# Mutating an antibody Fv against a Burkholderiales transcriptional regulator

The starting design is an antibody Fv that sits on a largely helical transcriptional regulator from Burkholderiales, possibly a single domain of it. No assay was performed, so all structures and effects on binding are model predictions.

Target: MDILKRYLAPMSRVQRAAFAARCRTSTNTLRNIAYGQKRAGAALCIAIEQATGGAVTRADLRPDDWPLLWPEYTPPRKSRGRAA

Starting design: VH: DVQLQESGPSLVKPSQTLSLTCSVTGDGVIAHIWSWIRKFPGNRLEYMGYVFAVDYIFYNPSLKSRISITRDTSKNQYYLDLNSVTTEDTATYYCANPNTNYWGQGTLVTVSA VL: DIVLTQSPATLSVTPGNSVSLSCRASQSVDSYLHWYQQKSHESPRLLIKYATELESGIPSRFSGSGSGTDFTLSINSVETEDFGMYFCQQNYDDPETFGGGTKLEIK

Predicted structure:
């Protein structure tokens, strides 16, 4: 997933570990999600959105089914028209 | 593309506070971690600290009692304050994210009476 | 702090010849070792990330090798624009640290 890869790219090893802990996940899980080997669960999508201040949204992380998971959620304007 | 520019005084007297500003323009997805790095005369580089997200800050322990890194997200600016400077703090100061190869042009700060 | 020791401090070379620069870490940094070039009056420029990965836009005459504690930057057929300072840097642990540098100069 390109936007999560770009968000993680400026981080050092220690910074990635701190970010993963803030999301209540592991650095391996984040890497697997970023490279498309794993799909983020609903709770992790919310945690990533919050930890990034909306730079990576739950709609970014779940482009195919976010409306089903969060029917009252309105993505930030920058996430409209997003391709998968 | 992200652009970084340092600004602030080039001359500071001993015992004063050195204050620098890093102005950031460009892509916000990459532009969320900034570091302060300084280069002493004689080419020694020192990683001073960084700000990461709203409330995660790291300071090099060698500077912990003197250094403060803060930000103003509305202006997309990041600030370095270094208290109680001595002539040993004379250096070129960079704001940077080395991991993504973003560096400001650097600003020389001389500490002299 | 993780100490990075670069050697030699100065390396004189005739353009066209090849060189190798050494960086040794005081403890393992796995692959979290990066190489930068800095010319006079310029900011550092990333050459190699994660010990072996050539940064986009850097000529292929630059290469990196090593892991753990011993790392090498190699320049095949040095060109005149290659002269300047070279630093290794680790981001394995905080504080991140830099080596003392190797000055590459014309012989």
């Amino acid at each position: 997933m390109d936007i999560l890869k770009r968000y993680l790219a400026p981080m050092s090893r220690v910074q990635r570990a701190a970010f993963a802990a803030r999301c209540r996940t592991s650095t391996n899980t984040l890497r697997n999600i970023a490279y498309g080997q794993k799909r983020a669960g609903a709770a992790l999508c919310i945690a990533i959105e919050q930890a990034t201040g909306g730079a990576v949204t739950r709609a970014d992380l779940r482009p195919d089914d976010w409306p089903l998971l969060w029917p009252e959620y309105t993505p930030p304007r920058k996430s409209r028209g997003r391709a998968a | 593309d992200v652009q970084l520019q340092e600004s602030g005084p080039s001359l500071v007297k001993p015992s004063q506070t050195l204050s620098l500003t890093c102005s950031v323009t460009g892509d916000g997805v990459i532009a969320h971690i900034w570091s302060w790095i300084r280069k002493f005369p004689g080419n020694r580089l020192e990683y001073m600290g960084y700000v990461f997200a709203v409330d995660y800050i790291f300071y090099n322990p060698s500077l912990k009692s003197r250094i403060s890194i803060t930000r103003d997200t509305s202006k997309n600016q990041y600030y370095l304050d270094l208290n109680s400077v001595t002539t040993e703090d004379t250096a070129t100061y960079y704001c940077a994210n080395p991991n993504t190869n973003y560096w400001g042009q650097g600003t020389l700060v001389t500490v002299s009476a | 702090d993780i100490v990075l020791t670069q050697s030699p401090a100065t390396l004189s070379v005739t353009p066209g010849n090849s060189v190798s620069l050494s960086c040794r870490a005081s403890q393992s940094v796995d692959s979290y070792l990066h190489w930068y070039q800095q010319k006079s009056h310029e900011s550092p420029r990333l050459l190699i990330k994660y010990a072996t990965e050539l940064e986009s836009g850097i000529p292929s005459r630059f290469s990196g090798s090593g892991s753990g504690t011993d790392f090498t930057l190699s320049i095949n057929s040095v060109e005149t624009e290659d002269f300047g300072m070279y630093f290794c840097q680790q981001n394995y642990d905080d504080p991140e640290t830099f080596g003392g540098g190797t000055k590459l100069e014309i012989k």

Numbering is sequential along each chain, and residues without a VH or VL label belong to the target. CDR-H1 lies along the target from Ile3 to Gln15, CDR-H2 covers Met11, Gln15, Ala18 and Phe19, and CDR-H3 rests on Pro10. VL meets Ser12, Arg13 and Val14. Each trial is compared with the reference, the best design so far.

## Trial 1: VH Gly28Ser/Ala53Leu

This pair is expected to enhance affinity and becomes the reference. In CDR-H2, VH Ala53 only grazes Arg22, whereas leucine reaches Tyr7, Phe19, Arg22 and Ala51. Neighbouring VH Val54 gains a backbone hydrogen bond with Ala51. Filling this mostly hydrophobic patch probably explains the gain, since VH residue 28 makes no lasting contact, but neither mutation is tested alone.

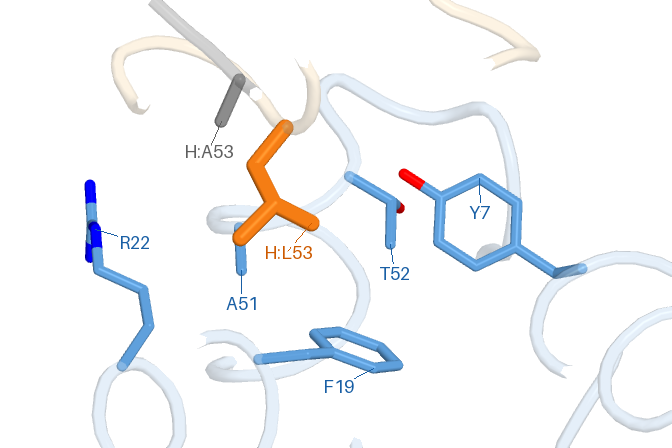
VH Ala53Leu beside Tyr7, Phe19, Arg22 and Ala51, with the old side chain gray, the new one orange and target residues blue. Dashes in these pictures mark polar contacts in a single prediction; the text counts only contacts that most of the models share.

## Trial 2: VH Ile33Leu and VL Tyr32Leu

Computed binding goes down. VH Ile33 packs against Pro10, Met11 and Gln15, but leucine, which branches farther from the backbone, keeps only Gln15. VL Leu32 gives up the tyrosine's hydrogen bond to Arg16 and most of its contact with Arg13. Either mutation could be responsible.

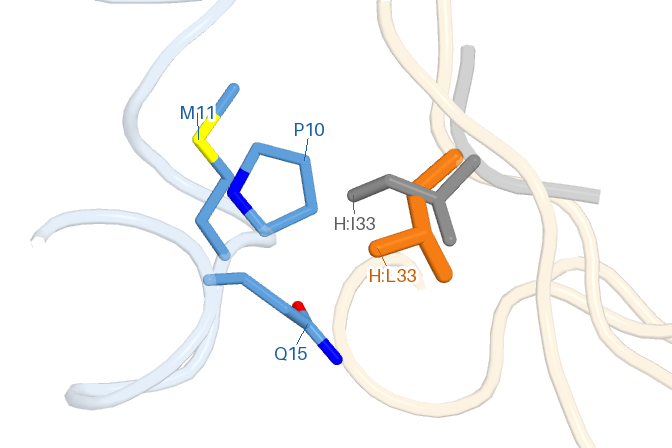
VH Ile33Leu with Pro10, Met11 and Gln15.

## Trial 3: VH Asn99Gly and VL Tyr32Ser

The result is a predicted gain, and both mutations are kept. VH residue 99 nearly loses touch with Pro10, and VL Ser32 leaves Arg13 and Arg16. Meanwhile, VH Asp27 regains a salt bridge with Arg6, and VH His32 a hydrogen bond to the Tyr7 backbone. Smaller side chains may let CDR-H1 settle closer.

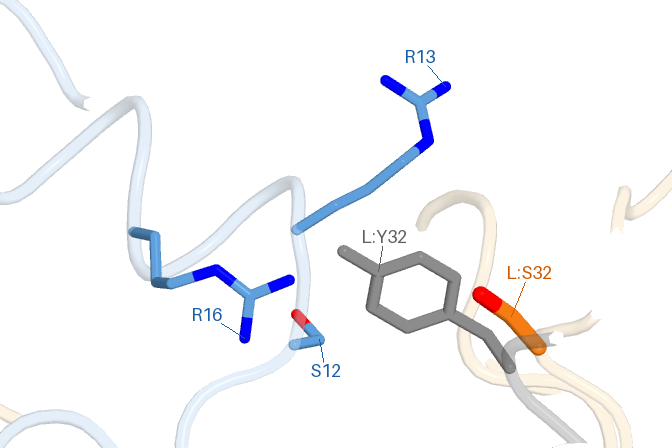
VL Tyr32Ser with Ser12, Arg13 and Arg16.

## Trial 4: VH Asp27Phe/Phe52Leu

This variant is expected to be a weaker binder. Uncharged VH Phe27 cannot maintain the salt bridge with Arg6. VH Leu52 holds Met11 and Gln15 but misses Ala18, suggesting that the broader aromatic ring covers this helix better.

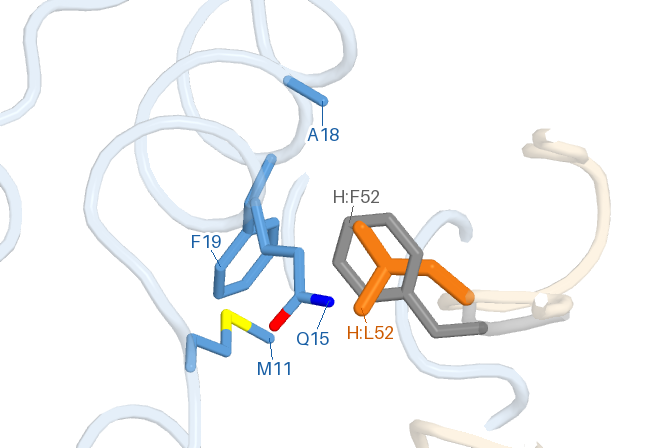
VH Phe52Leu with Met11, Gln15, Ala18 and Phe19.

## Trial 5: VH Leu53Met/Thr100Ile

Predicted affinity is about unchanged, so the reference stays. VH Met53 retains Phe19, Arg22 and Ala51 but not Tyr7, while VH Ile100 meets Pro10 as threonine does. A flexible hydrophobic side chain seems acceptable at VH 53. The CDR-H1 bonds to Arg6 and Tyr7 disappear without net cost.

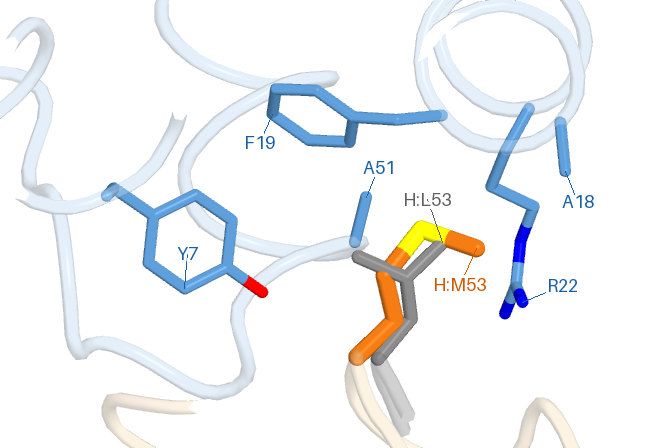
VH Leu53Met with Tyr7, Phe19, Arg22 and Ala51.

## Trial 6: VH Leu53Asn/Tyr56Phe

The predicted loss is large. The Fv can no longer be placed reliably, so its new contacts are unknown. Asparagine would bring a polar amide into the hydrophobic patch that VH Leu53 fills, which seems more disruptive than removing the hydroxyl from VH Tyr56, next to Ala18.

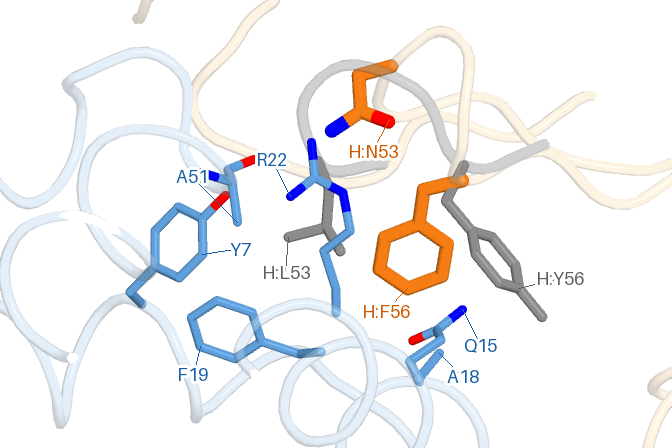
VH Leu53Asn/Tyr56Phe laid onto the reference pose, with Tyr7, Ala18, Phe19 and Ala51.

## Trial 7: VH Ile30Thr/Val54Leu

These mutations are expected to reduce affinity. VH Thr30 preserves the contact with Arg6, but VH Leu54 loses both the packing and the backbone hydrogen bond that valine makes with Ala51. VH Leu53 also slips from Tyr7 and Ala51. Compact, beta-branched valine may seat the tip of CDR-H2 better.

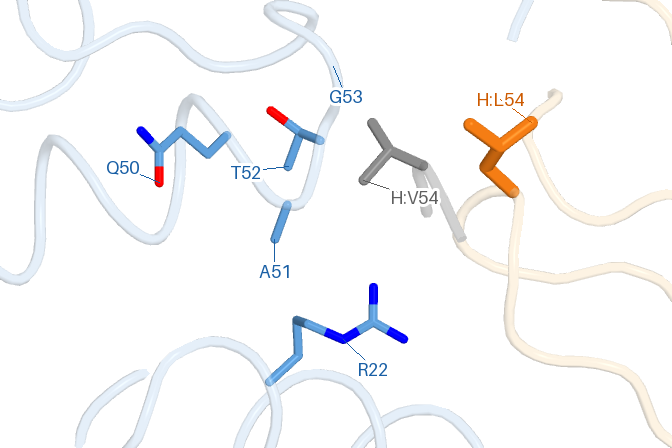
VH Val54Leu with Gln50, Ala51, Thr52 and Gly53.

## Trial 8: VH Leu53Phe/Thr100Tyr

Computed binding goes down sharply. The pose shifts, and VH Phe53 lies on Ala18, Phe19 and Arg22, away from Tyr7 and Ala51. VH Tyr100 adds a hydrogen bond to the Arg6 backbone, while VH His32 leaves Tyr7 and Pro10. One or both new rings may be too bulky for the original fit.

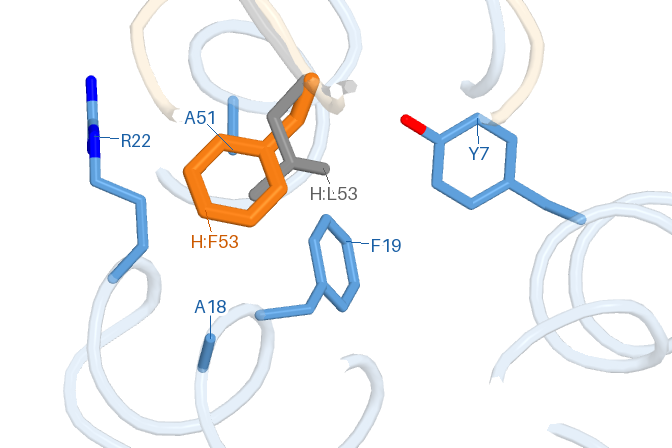
VH Leu53Phe with Tyr7, Ala18, Phe19, Arg22 and Ala51.

## Trial 9: VL Asn91Asp/Tyr92Asp

This design is expected to be a much weaker binder, and its position on the target is uncertain. In the reference CDR-L3, VL Asn91 touches Ser12, and VL Tyr92 packs against Arg13 and hydrogen-bonds to it through the backbone. Although aspartate might seem suited to arginine, these mutations remove the ring and make four consecutive acidic residues, either of which could unsettle the loop.

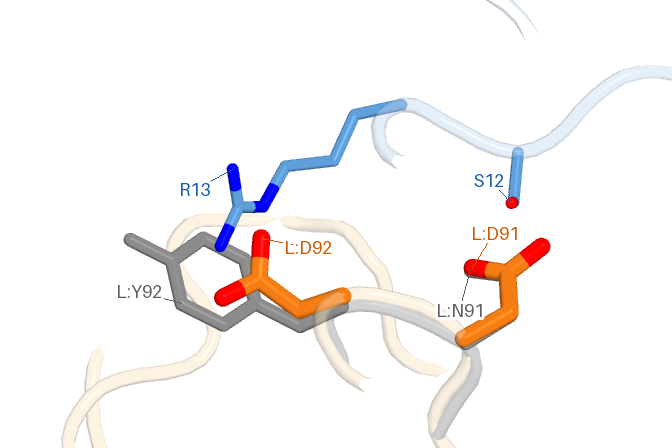
VL Asn91Asp/Tyr92Asp laid onto the reference pose, with Ser12 and Arg13.

## Trial 10: VH His32Asn/Ile33Pro

The outcome is a predicted loss. VH Asn32 merely brushes Tyr7 and Pro10, without histidine's hydrogen bond. VH Pro33 keeps Pro10 and Gln15 but, like leucine earlier, misses Met11. CDR-H2 also loses some packing, perhaps because proline constrains the neighbouring loop.

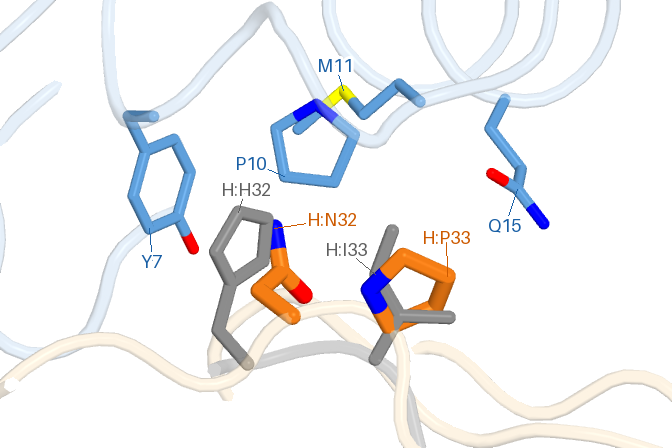
VH His32Asn/Ile33Pro with Tyr7, Pro10, Met11 and Gln15.

## Trial 11: VH Asp27Glu/Val29Gly

The pair is expected to reduce affinity. VH Glu27 keeps the charge but not the salt bridge with Arg6, and glycine removes the packing of VH Val29 against Ile3, Arg6 and Tyr7. CDR-H2 loses contacts with Ala18, Arg22 and Ala51, so the loosening appears to spread.

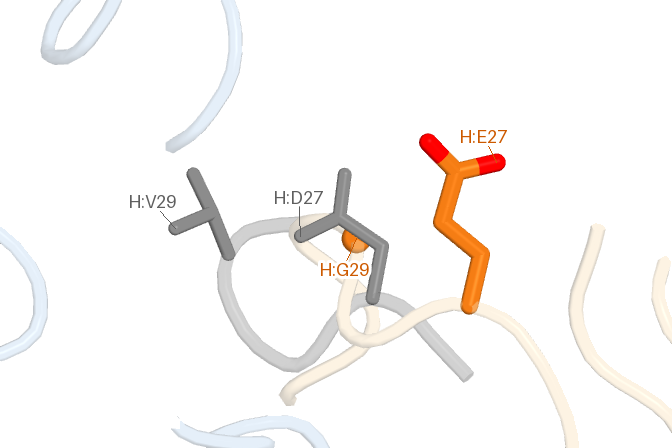
VH Asp27Glu/Val29Gly, with the old binder laid onto the new pose and no target residue near enough to draw.

## Trial 12: VH Ile30Arg/Tyr102Trp

Computed binding stays roughly level, and neither mutation is kept. In a shifted pose, VH residue 30 trades packing on Arg6 for a hydrogen bond to the Gly53 backbone, possibly offsetting the lost CDR-H1 bonds to Arg6 and Tyr7. VH residue 102 has no persistent contact before or after.

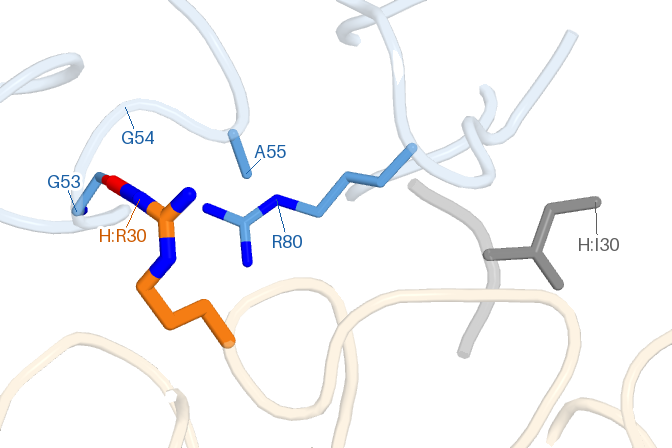
VH Ile30Arg with Gly53, Gly54, Ala55 and Arg80, the old binder laid onto the new pose.

## Trial 13: VL Tyr50Gln/Tyr92His

A large loss is predicted, with no dependable pose. In the reference, VL Tyr50 only skims Met11 and Arg16, while VL Tyr92 lies against Arg13. The smaller, more polar histidine is therefore the likelier cause, though this is not isolated.

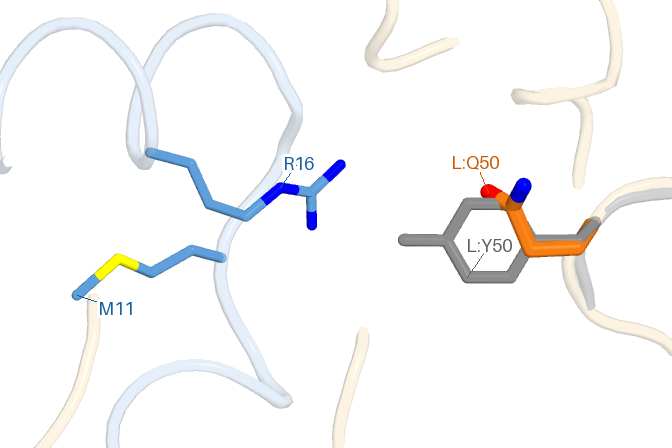
VL Tyr50Gln laid onto the reference pose, with Met11 and Arg16.

## Trial 14: VH His32Gly/Thr100Ala

This variant is expected to be a stronger binder and becomes the reference. Glycine sheds the hydrogen bond to Tyr7 and nearly all of histidine's packing, VH Ala100 scarcely reaches Pro10, and the Arg6 salt bridge goes. The contacts do not explain the gain, although less crowding around Pro10 is one possibility.

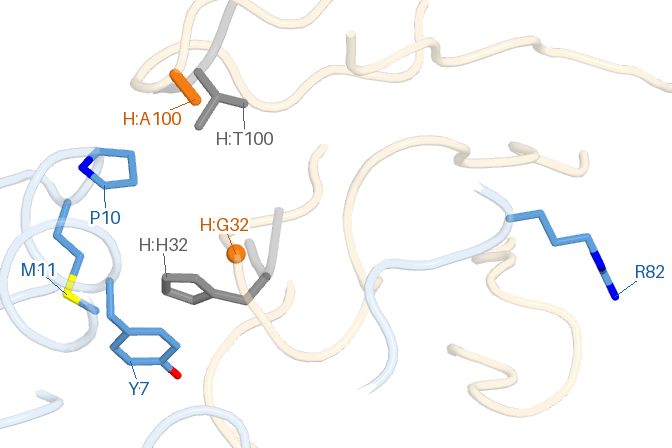
VH His32Gly/Thr100Ala with Tyr7, Pro10 and Met11.

## Trial 15: VH Tyr50Lys and VL Tyr92Gln

These mutations are expected to reduce affinity greatly, and no reliable placement emerges. Lysine replaces the ring that packs on Gln15 with a positive charge, near an arginine-rich surface. Glutamine removes the ring beside Arg13. Every replacement of VL Tyr92 accompanies a large predicted loss, though always alongside another mutation.

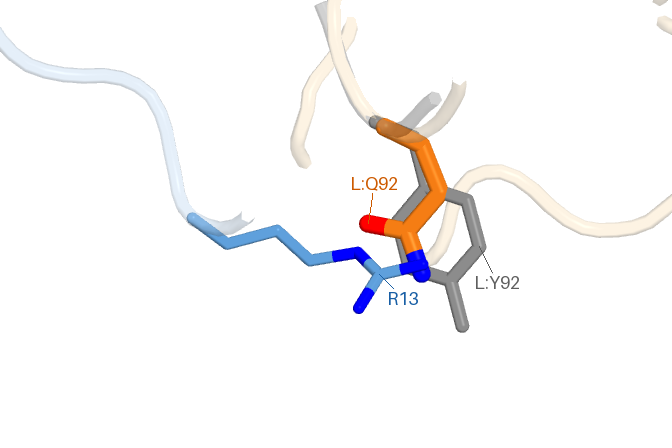
VL Tyr92Gln laid onto the reference pose, with Arg13.

## The resulting design

The best design comes from trial 14 and carries VH Gly28Ser/His32Gly/Ala53Leu/Asn99Gly/Thr100Ala and VL Tyr32Ser. It is expected to be a much stronger binder than the start, and its interface is modelled with confidence.

Final design: VH: DVQLQESGPSLVKPSQTLSLTCSVTGDSVIAGIWSWIRKFPGNRLEYMGYVFLVDYIFYNPSLKSRISITRDTSKNQYYLDLNSVTTEDTATYYCANPGANYWGQGTLVTVSA VL: DIVLTQSPATLSVTPGNSVSLSCRASQSVDSSLHWYQQKSHESPRLLIKYATELESGIPSRFSGSGSGTDFTLSINSVETEDFGMYFCQQNYDDPETFGGGTKLEIK

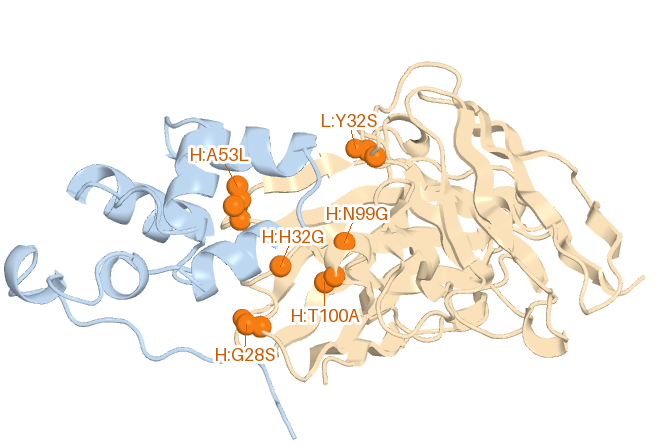
The final complex, with the target pale blue, the binder pale orange and the mutated side chains as orange spheres.

## What this target wants

The predictions favor a medium-sized hydrophobic side chain at VH 53, against Tyr7, Phe19 and Ala51, with VH Val54 bonding to the Ala51 backbone. VH Ile33 covers Pro10, Met11 and Gln15, and aromatic VH Tyr50, Phe52 and Tyr56 cover the surface from Met11 to Ala18. VL Asn91 meets Ser12, and VL Tyr92 lies against Arg13. Acidic VH Asp55 and VL Asp93 pair with Arg22 and Arg13, respectively, though neither is varied here.

Small residues are favored at VH 32, 99 and 100 and VL 32, and the Arg6 salt bridge appears dispensable. The predictions argue against asparagine or phenylalanine at VH 53, replacing VH Ile33 or Val54, stripping the side chain from VH 29, and removing the rings at VH 50, VH 52 or VL 92. Because all mutations come in pairs, each single-position preference remains an inference.